Reading a Nanobody Interface on a DUF4377 Domain Protein

The target is a DUF4377 domain-containing protein from the bacterium Bizionia; the sequence used here may be one domain of it. The site is a mostly apolar surface built from neighboring strands, edged by loops that bring polar and acidic groups. The binder is a nanobody, a single antibody domain. Every structure here, and every effect on binding, is computed, not measured.

Target sequence: MKLENILFGLIVLITFSCSHTDATIMYIANEQVDCVGVSPQKCMQIKFNSQDDWTFYYGQIEGFTFETGYYYKLSVSKETMANPPADASSIKYTLVEILEKSTTAID

Starting nanobody sequence: DVQLVESGGGLVQAGGSLGLSCAASGTDLSYNAVGWYRQAPGKQREMVATSPRANIIYYADSAKGRFTISRDNAKNTVYLQMNSLKPEDTAVYYCNYLRKLSPYILRGYWGQGTQVTVSS

Computed backbone of the complex, before any changes:
């Protein structure tokens, strides 16, 4: 009877779908800059692909503390919140791993 | 594409006045965050004045009471009137436009800058 093989296959498929698909690469430049979030503040400079232009980021990265003078390549998890609090982003980044930390630009 | 062109820089004596302008193309500044930044030799670029919206203006402490940011929507132009100038105001002045791309993420657009030199 092939019903046990189908059920085992479904369990295996479910477990594979819970793997590391949520992580993404984030690049961070070596200094913060004056910018305007809700009001004037310092912003990190970030991008998601090494070939992109820098953008300004004034949100949080949970578990990460920026240190001036270092370029970073991070693995971050991205969470999209269905019902974010007022004045909060619908997107939350959490540090998974610091892949590179360098005083020179990371390609 | 967005282009920002600053003008009005020059040499001025301490206590004098100077008006800067920034003409924009490729975007409508009427509804966008605009600002003036400056960079002196050996220093990081710093915010001087910003207008995130037409009714909201922020000034750096060094500029309050002396500098005025304003807009001319018909000309798609933003201005910085600088009065009571001091030698420490000597810098390259940059016009800036910030476009929101997604939550907490901004794209910055900059002009090439205009030199302001205040002699003592």
């Amino acid at each position: 009877m092939k019903l046990e093989n189908i059920l085992f296959g479904l369990i295996v498929l479910i477990t594979f779908s819970c793997s590391h698909t949520d992580a993404t690469i984030m690049y961070i430049a070596n200094e913060q800059v004056d910018c305007v979030g809700v009001s004037p503040q310092k912003c990190m400079q970030i991008k998601f692909n090494s070939q992109d232009d820098w953008t300004f980021y004034y949100g949080q990265i949970e578990g990460f503390t920026f240190e001036t003078g270092y370029y970073y390549k991070l693995s971050v998890s991205k969470e999209t919140m269905a019902n974010p609090p007022a004045d909060a982003s619908s997107i939350k980044y959490t540090l998974v791993e610091i892949l590179e930390k360098s005083t020179t630009a990371i390609d | 594409d967005v282009q920002l062109v600053e003008s009005g820089g020059g040499l001025v004596q301490a206590g004098g006045s100077l008006g800067l302008s920034c003409a924009a193309s490729g975007t409508d500044l009427s509804y966008n965050a605009v600002g003036w930044y400056r960079q002196a030799p050996g220093k990081q670029r710093e915010m001087v004045a910003t207008s995130p919206r037409a009714n909201i203006i922020y000034y750096a402490d060094s500029a309050k009471g002396r500098f005025t940011i304003s807009r001319d929507n018909a000309k798609n132009t933003v201005y910085l009137q600088m009065n009571s100038l001091k030698p420490e105001d000597t810098a390259v002045y940059y016009c800036n436009y910030l476009r929101k791309l997604s939550p907490y993420i901004l794209r910055g657009y900059w002009g090439q800058g205009t030199q302001v030199t205040v002699s003592s």

Residues are numbered sequentially along each chain, so antibody numbering schemes do not apply. On the target, Val36, Pro40, Ile46, Phe56 and Tyr57 supply much of the apolar surface, while Glu31, Asp34 and Asp53 bring negative charge. The loop residues Ser39, Tyr58, Gly59 and Ser89 lie around the edge.

The starting nanobody meets this surface with its second and third binding loops, CDR2 and CDR3, and with part of its framework. In CDR3, binder Leu98 rests against target Val36 and Phe56, and binder Ile105 lies among target Ile46, Phe48, Thr55 and Tyr57. Binder Leu106 pairs with target Phe56, backbone to backbone. In the framework, binder Gln44 hydrogen-bonds to target Glu31 and to the backbone of target Gln32, while the backbone of binder Met47 bonds to target Asp34. Each candidate below is made from the best design at that point, called the running best, and is compared with it.

The first candidate carries P52Y, in CDR2. In the starting design, Pro52 lies against target Val36. The binder bearing P52Y is predicted to outperform the running best, and it becomes the new one. Yet Tyr52 shows no lasting contact with the target, and binder Tyr104 loses a hydrogen bond to the backbone of target Ser89. The modelled contacts therefore do not explain the gain.

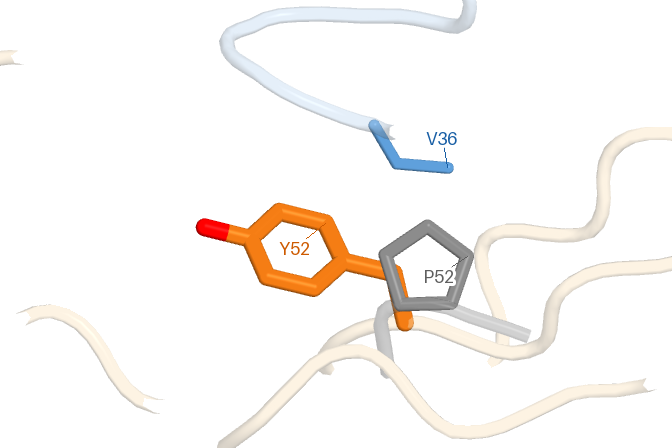
P52Y in close-up, with the old side chain in gray, the new one in orange and target Val36 in blue. Here and below, any dashes link polar atoms that lie close in one sampled model; some don't hold up in repeat predictions, and the text doesn't count them.

The next candidate carries Y104M, in CDR3. Tyr104 covers target Tyr57, Tyr58 and Gly59, and its backbone pairs with that of target Tyr58. Y104M, when placed in the running best, leaves predicted binding where it was, and the change is not kept. Met104 preserves all these contacts and also touches target Ser89. Methionine is likewise large and largely apolar, which probably lets it cover the same patch.

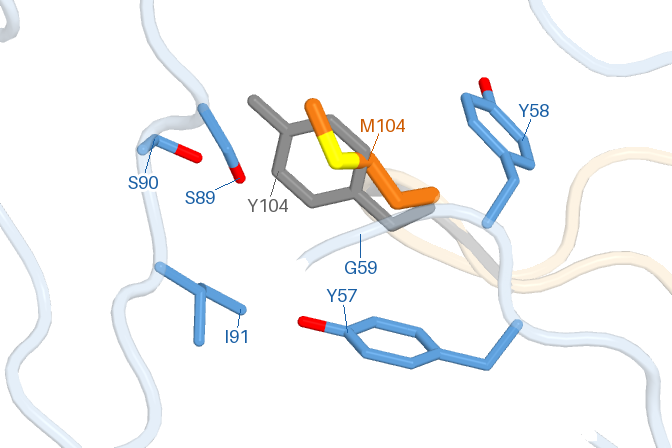
Y104M beside target Tyr57, Tyr58, Gly59, Ser89, Ser90 and Ile91.

R107N comes next, also in CDR3. Arg107 forms a salt bridge with target Asp53, pairing a positive charge with a negative one. Given R107N, the model would expect binding that is diminished, so the running best keeps its arginine. Asn107 makes only a marginal contact with target Thr55. Asparagine carries no charge and cannot replace the salt bridge, which is the likely reason for the loss.

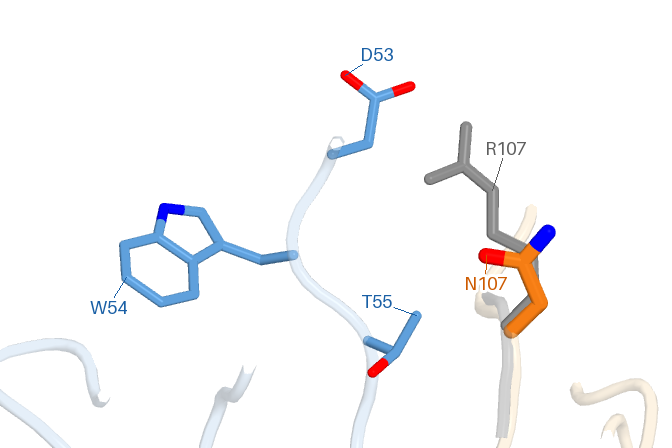
R107N beside target Asp53, Trp54 and Thr55.

The following candidate carries L98I. Leu98 sits in CDR3 against target Val36 and Phe56. L98I is predicted to render the binder far less potent at binding the target, and the change is dropped. Ile98 still meets Phe56 but no longer Val36. Elsewhere, binder Gln44 loses its hydrogen bond to the backbone of target Gln32, and binder Trp110 loses its contact with target Phe56. Leucine and isoleucine are equal in size and similarly apolar, so the shape of the side chain is the likelier cause.

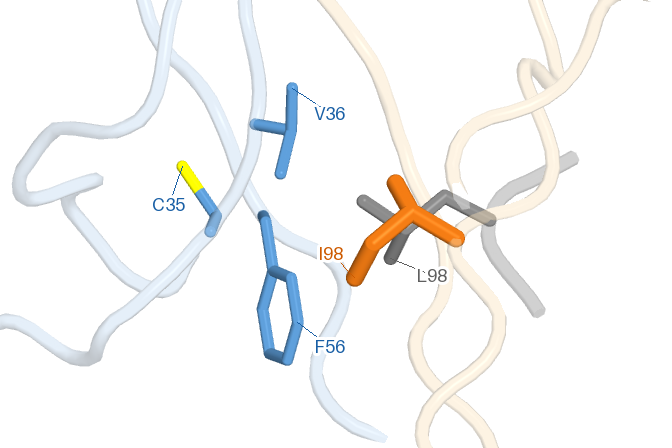
L98I beside target Cys35, Val36 and Phe56.

Two changes arrive together in the next candidate: Y58H in CDR2 and Y104R in CDR3. Tyr58 lies over target Val36, Ser39 and Pro40; Tyr104 has the contacts already described. The binder bearing Y58H and Y104R is predicted to underperform the running best, which stays as it was. His58 keeps Ser39 and Pro40 but loses Val36. Arg104 touches target Tyr57, Tyr58 and Ser89, gives up Gly59 and keeps the backbone pairing. Binder Leu98 gains target Cys35, while Gln44 loses its hydrogen bonds to Glu31 and the Gln32 backbone, and Met47 loses its backbone bond to Asp34. Histidine's smaller, more polar ring may cover the apolar surface less well, but the pair does not show which change costs more.

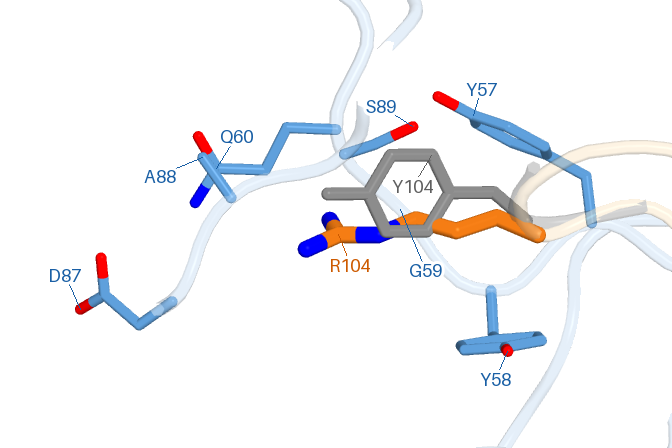
Y104R, from the candidate that also carries Y58H, beside target Tyr57, Tyr58, Gly59, Gln60, Asp87, Ala88 and Ser89.

I105W and R107H are tried together next, both in CDR3. Ile105 lies among target Ile46, Phe48, Thr55 and Tyr57, and Arg107 holds its salt bridge with Asp53. I105W with R107H, when placed in the running best, shifts predicted binding strongly and unfavorably, and neither change is kept. The model does not settle on a reliable position for either new side chain, so no new contacts can be described. Tryptophan's much greater bulk may be part of the problem, but the shares of the two changes cannot be separated.

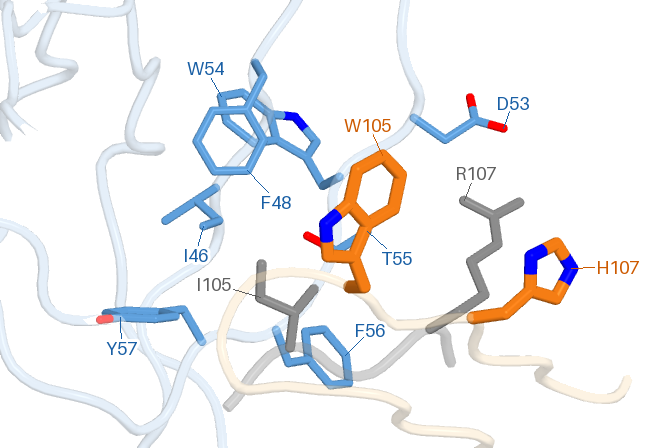
I105W and R107H, laid onto the earlier design's pose, beside target Ile46, Phe48, Asp53, Trp54, Thr55, Phe56 and Tyr57.

I105Q then puts a polar side chain at the same position, where isoleucine meets target Ile46, Phe48, Thr55 and Tyr57. Given I105Q, the model would expect binding that is unaltered, and isoleucine remains. Gln105 hydrogen-bonds to target Thr55 and rests against it, but its other apolar neighbors are no longer in contact. Binder Tyr104 also gains a hydrogen bond to the backbone of target Ser89. The new polar contacts perhaps offset the apolar ones given up.

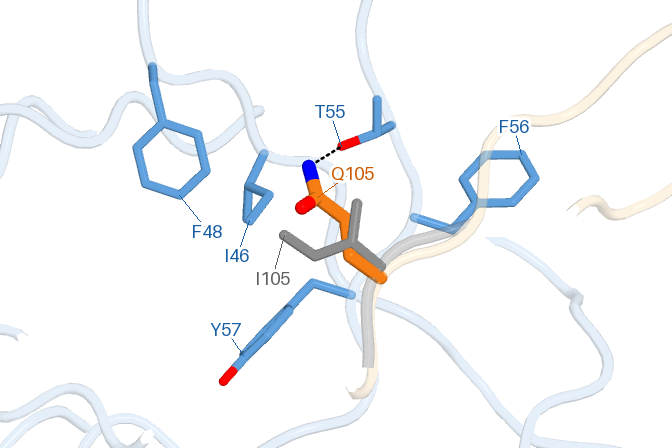
I105Q beside target Ile46, Phe48, Thr55, Phe56 and Tyr57.

The next candidate joins L98I to Y104L. Leu98 contacts target Val36 and Phe56, and Tyr104 covers Tyr57, Tyr58 and Gly59. Together, L98I and Y104L are predicted to render the binder far less potent at binding the target, and the running best is unchanged. Ile98 now touches Cys35, Val36 and Phe56, and Leu104 keeps its predecessor's contacts while adding Ser89. Binder Arg45 gains a salt bridge with Asp34, Thr50 gains Pro40 and Leu101 gains Thr55. Against this, Gln44 loses both its hydrogen bonds, and Met47 loses its backbone bond to Asp34. L98I is enough for a large predicted loss by itself, so it probably weighs heavily here; Y104L has not been tested alone.

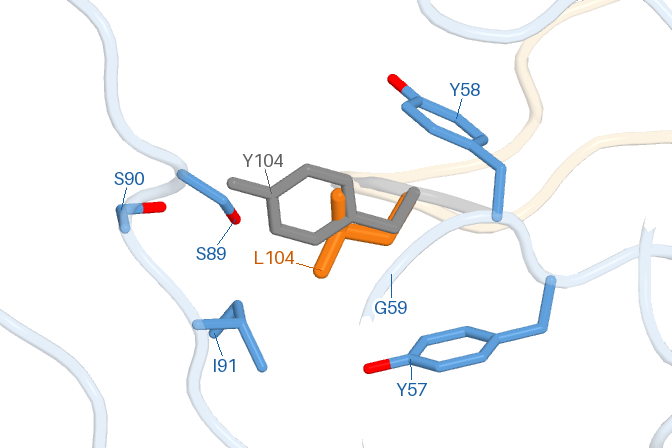
Y104L, from the candidate that also carries L98I, beside target Tyr57, Tyr58, Gly59, Ser89, Ser90 and Ile91.

P103E changes a CDR3 residue near the edge of the site. Pro103 lies against target Ile91. The binder bearing P103E is predicted to perform like the running best, and the change is not carried forward. Glu103 leaves Ile91 and rests against target Ser89 instead. One contact at the rim replaces another, which may be why little changes.

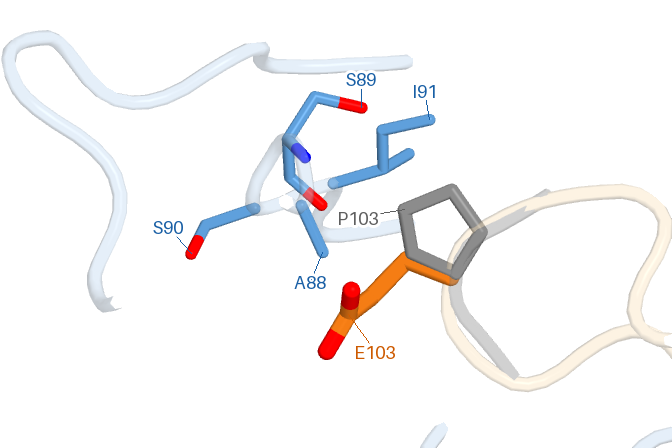
P103E beside target Ala88, Ser89, Ser90 and Ile91.

P103E returns in the next candidate, now accompanied by G108A. Pro103 again starts against target Ile91, while Gly108, late in CDR3, has only a glancing contact with target Phe56. P103E with G108A, when placed in the running best, favorably shifts predicted binding to the target, and both changes are carried forward. Glu103 again moves to Ser89, and Ala108 now rests against Phe56. Gln44 loses its hydrogen bond to the Gln32 backbone. Since P103E alone makes no clear difference, the small apolar methyl group of Ala108 is a likely source of the gain, although G108A has not been tried alone and the two may act together.

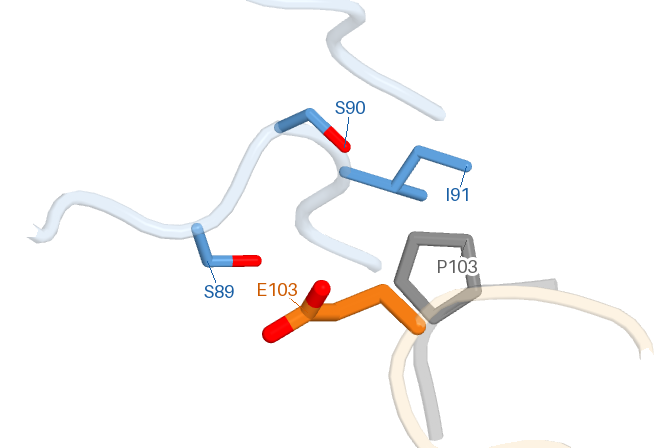
P103E, from the candidate that also carries G108A, beside target Ser89, Ser90 and Ile91.

Y58N returns to CDR2. In the running best, Tyr58 lies over target Ser39 and Pro40. Given Y58N, the model would expect binding that is diminished, so tyrosine stays. Asn58 keeps Pro40 but loses Ser39, even as Gln44 regains its hydrogen bond to the Gln32 backbone. Asparagine is smaller, polar and without an aromatic ring, so it probably covers this surface less well.

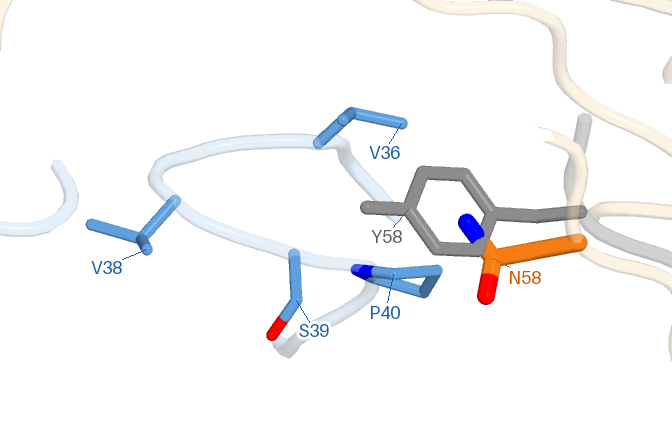
Y58N beside target Val36, Val38, Ser39 and Pro40.

L106M is the next change, in CDR3. Leu106 pairs through its backbone with that of target Phe56, and its side chain lies against target Tyr58. L106M is predicted to render the binder neither more nor less potent at binding the target, and it is not kept. Met106 retains these contacts and adds Cys35, Val36 and Phe56 to its side-chain neighbors; Gln44 also gains its bond to the Gln32 backbone. Both side chains are apolar and of similar size, which fits the even result, though the added contacts bring no predicted benefit.

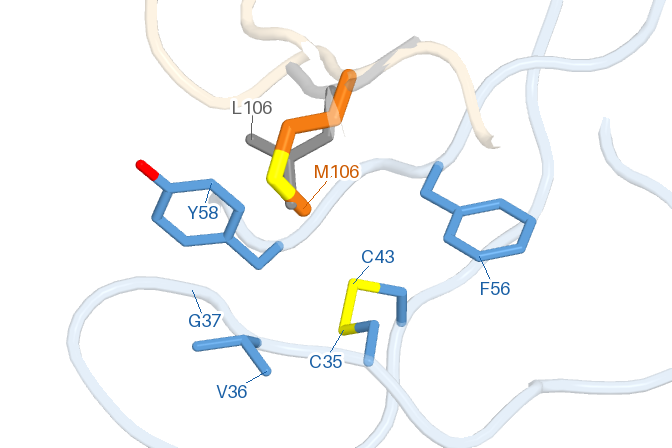
L106M beside target Cys35, Val36, Gly37, Cys43, Phe56 and Tyr58.

Another candidate combines Y58F with Y104M. Tyr58 lies over target Ser39 and Pro40, and Tyr104 covers Tyr57, Tyr58, Gly59 and Ser89. The binder bearing Y58F and Y104M is predicted to perform like the running best, which stands. Phe58 keeps its predecessor's contacts and adds Val36, while Met104 keeps the whole patch and the backbone pairing. Phenylalanine retains an aromatic ring and lacks only the hydroxyl, so that hydroxyl is probably not essential at position 58.

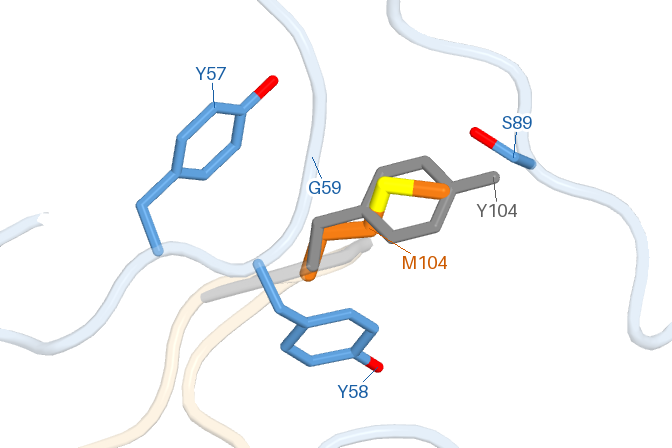
Y104M, from the candidate that also carries Y58F, beside target Tyr57, Tyr58, Gly59 and Ser89.

L101Q alters a CDR3 residue at the margin, where Leu101 only grazes target Thr55. L101Q, when placed in the running best, leaves predicted binding where it was, and leucine remains. Gln101 grazes the same residue. With so little contact on either side of the change, there is probably little to gain or lose.

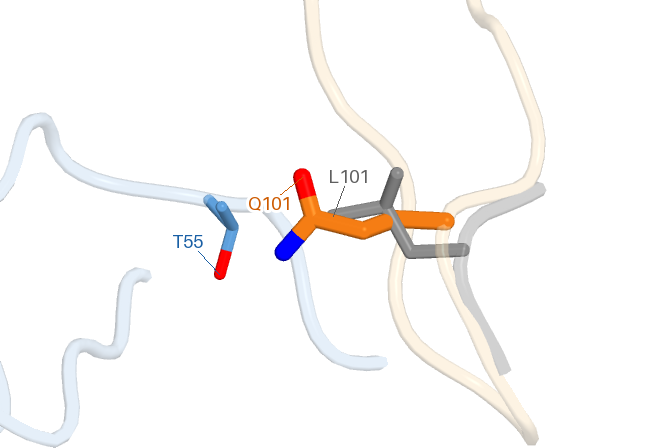
L101Q beside target Thr55.

Y104F removes only the hydroxyl from Tyr104, which lies over target Tyr57, Tyr58, Gly59 and Ser89. Given Y104F, the model would expect binding that is unaltered, and the change is not adopted. Phe104 keeps every one of these contacts and the backbone pairing with Tyr58, while Gln44 gains its bond to the Gln32 backbone. The hydroxyl therefore seems dispensable here.

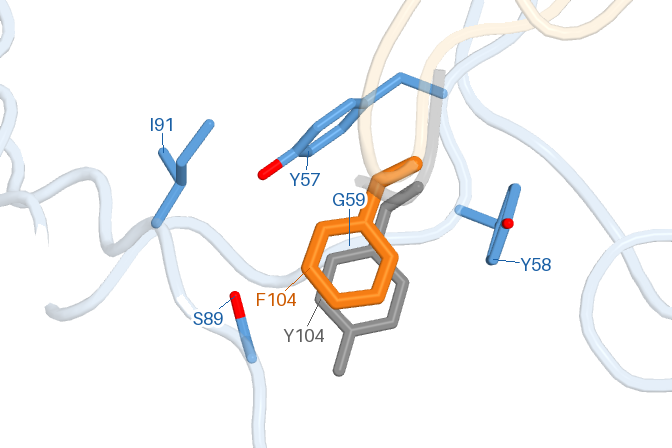
Y104F beside target Tyr57, Tyr58, Gly59, Ser89 and Ile91.

Y52W revisits the CDR2 position where tyrosine replaced proline. Tyr52 now just brushes target Val38. Y52W is predicted to render the binder neither more nor less potent at binding the target, so Tyr52 stays. Trp52 reaches Val36, Ser39 and Pro40, and its side chain hydrogen-bonds to the backbone of Val38; Gln44 again gains the Gln32 backbone. Why these additions bring no predicted gain is not clear from the contacts.

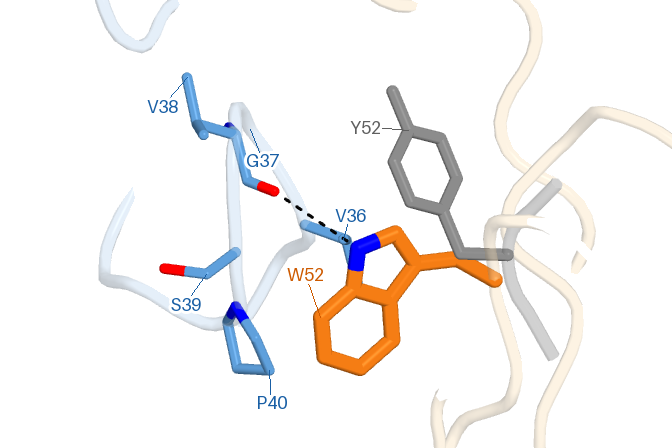
Y52W beside target Val36, Gly37, Val38, Ser39 and Pro40.

The overall best is the running best that carries P52Y, P103E and G108A, and it is predicted to bind better than the starting nanobody.

Final nanobody sequence: DVQLVESGGGLVQAGGSLGLSCAASGTDLSYNAVGWYRQAPGKQREMVATSYRANIIYYADSAKGRFTISRDNAKNTVYLQMNSLKPEDTAVYYCNYLRKLSEYILRAYWGQGTQVTVSS

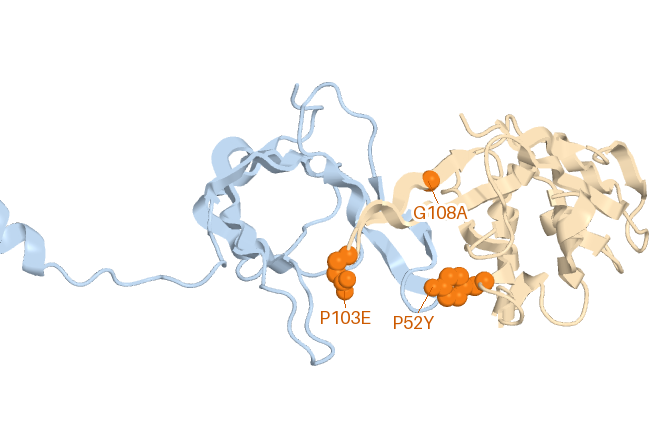
The whole final complex, with the target in pale blue, the binder in pale orange and the side chains that differ from the start as orange spheres.

What the predictions favor is, first, an apolar core on target Val36 and Phe56. Binder position 98 carries much of it and calls for leucine: isoleucine brings a large predicted loss both alone and in company, even when its contacts look intact. Position 106 accepts leucine or methionine. Alanine at 108 probably helps by touching Phe56, though its evidence comes from a pair.

Position 58 favors an aromatic side chain over target Ser39 and Pro40. Tyrosine serves, and phenylalanine appears to, while asparagine is best avoided and histidine is doubtful. Position 107 favors arginine, whose positive charge can answer target Asp53; asparagine is disfavored, and histidine has been seen only in a poor pair. That salt bridge is not among the steady contacts of the final model, so its weight remains uncertain.

Other positions are more forgiving. Position 104 accepts tyrosine, phenylalanine or methionine over target Tyr57 and Tyr58, with arginine unresolved. Position 105 takes isoleucine or glutamine, but tryptophan is a risk. Position 52 favors tyrosine over proline, with tryptophan equivalent to tyrosine; position 103 takes proline or glutamate, and 101 leucine or glutamine. The framework contacts of Gln44 and Met47 with the acidic edge are worth preserving as a precaution, since neither residue was itself varied. Above all, added contacts are not a reliable sign of better predicted binding: here, the kind and shape of the side chain often matter more.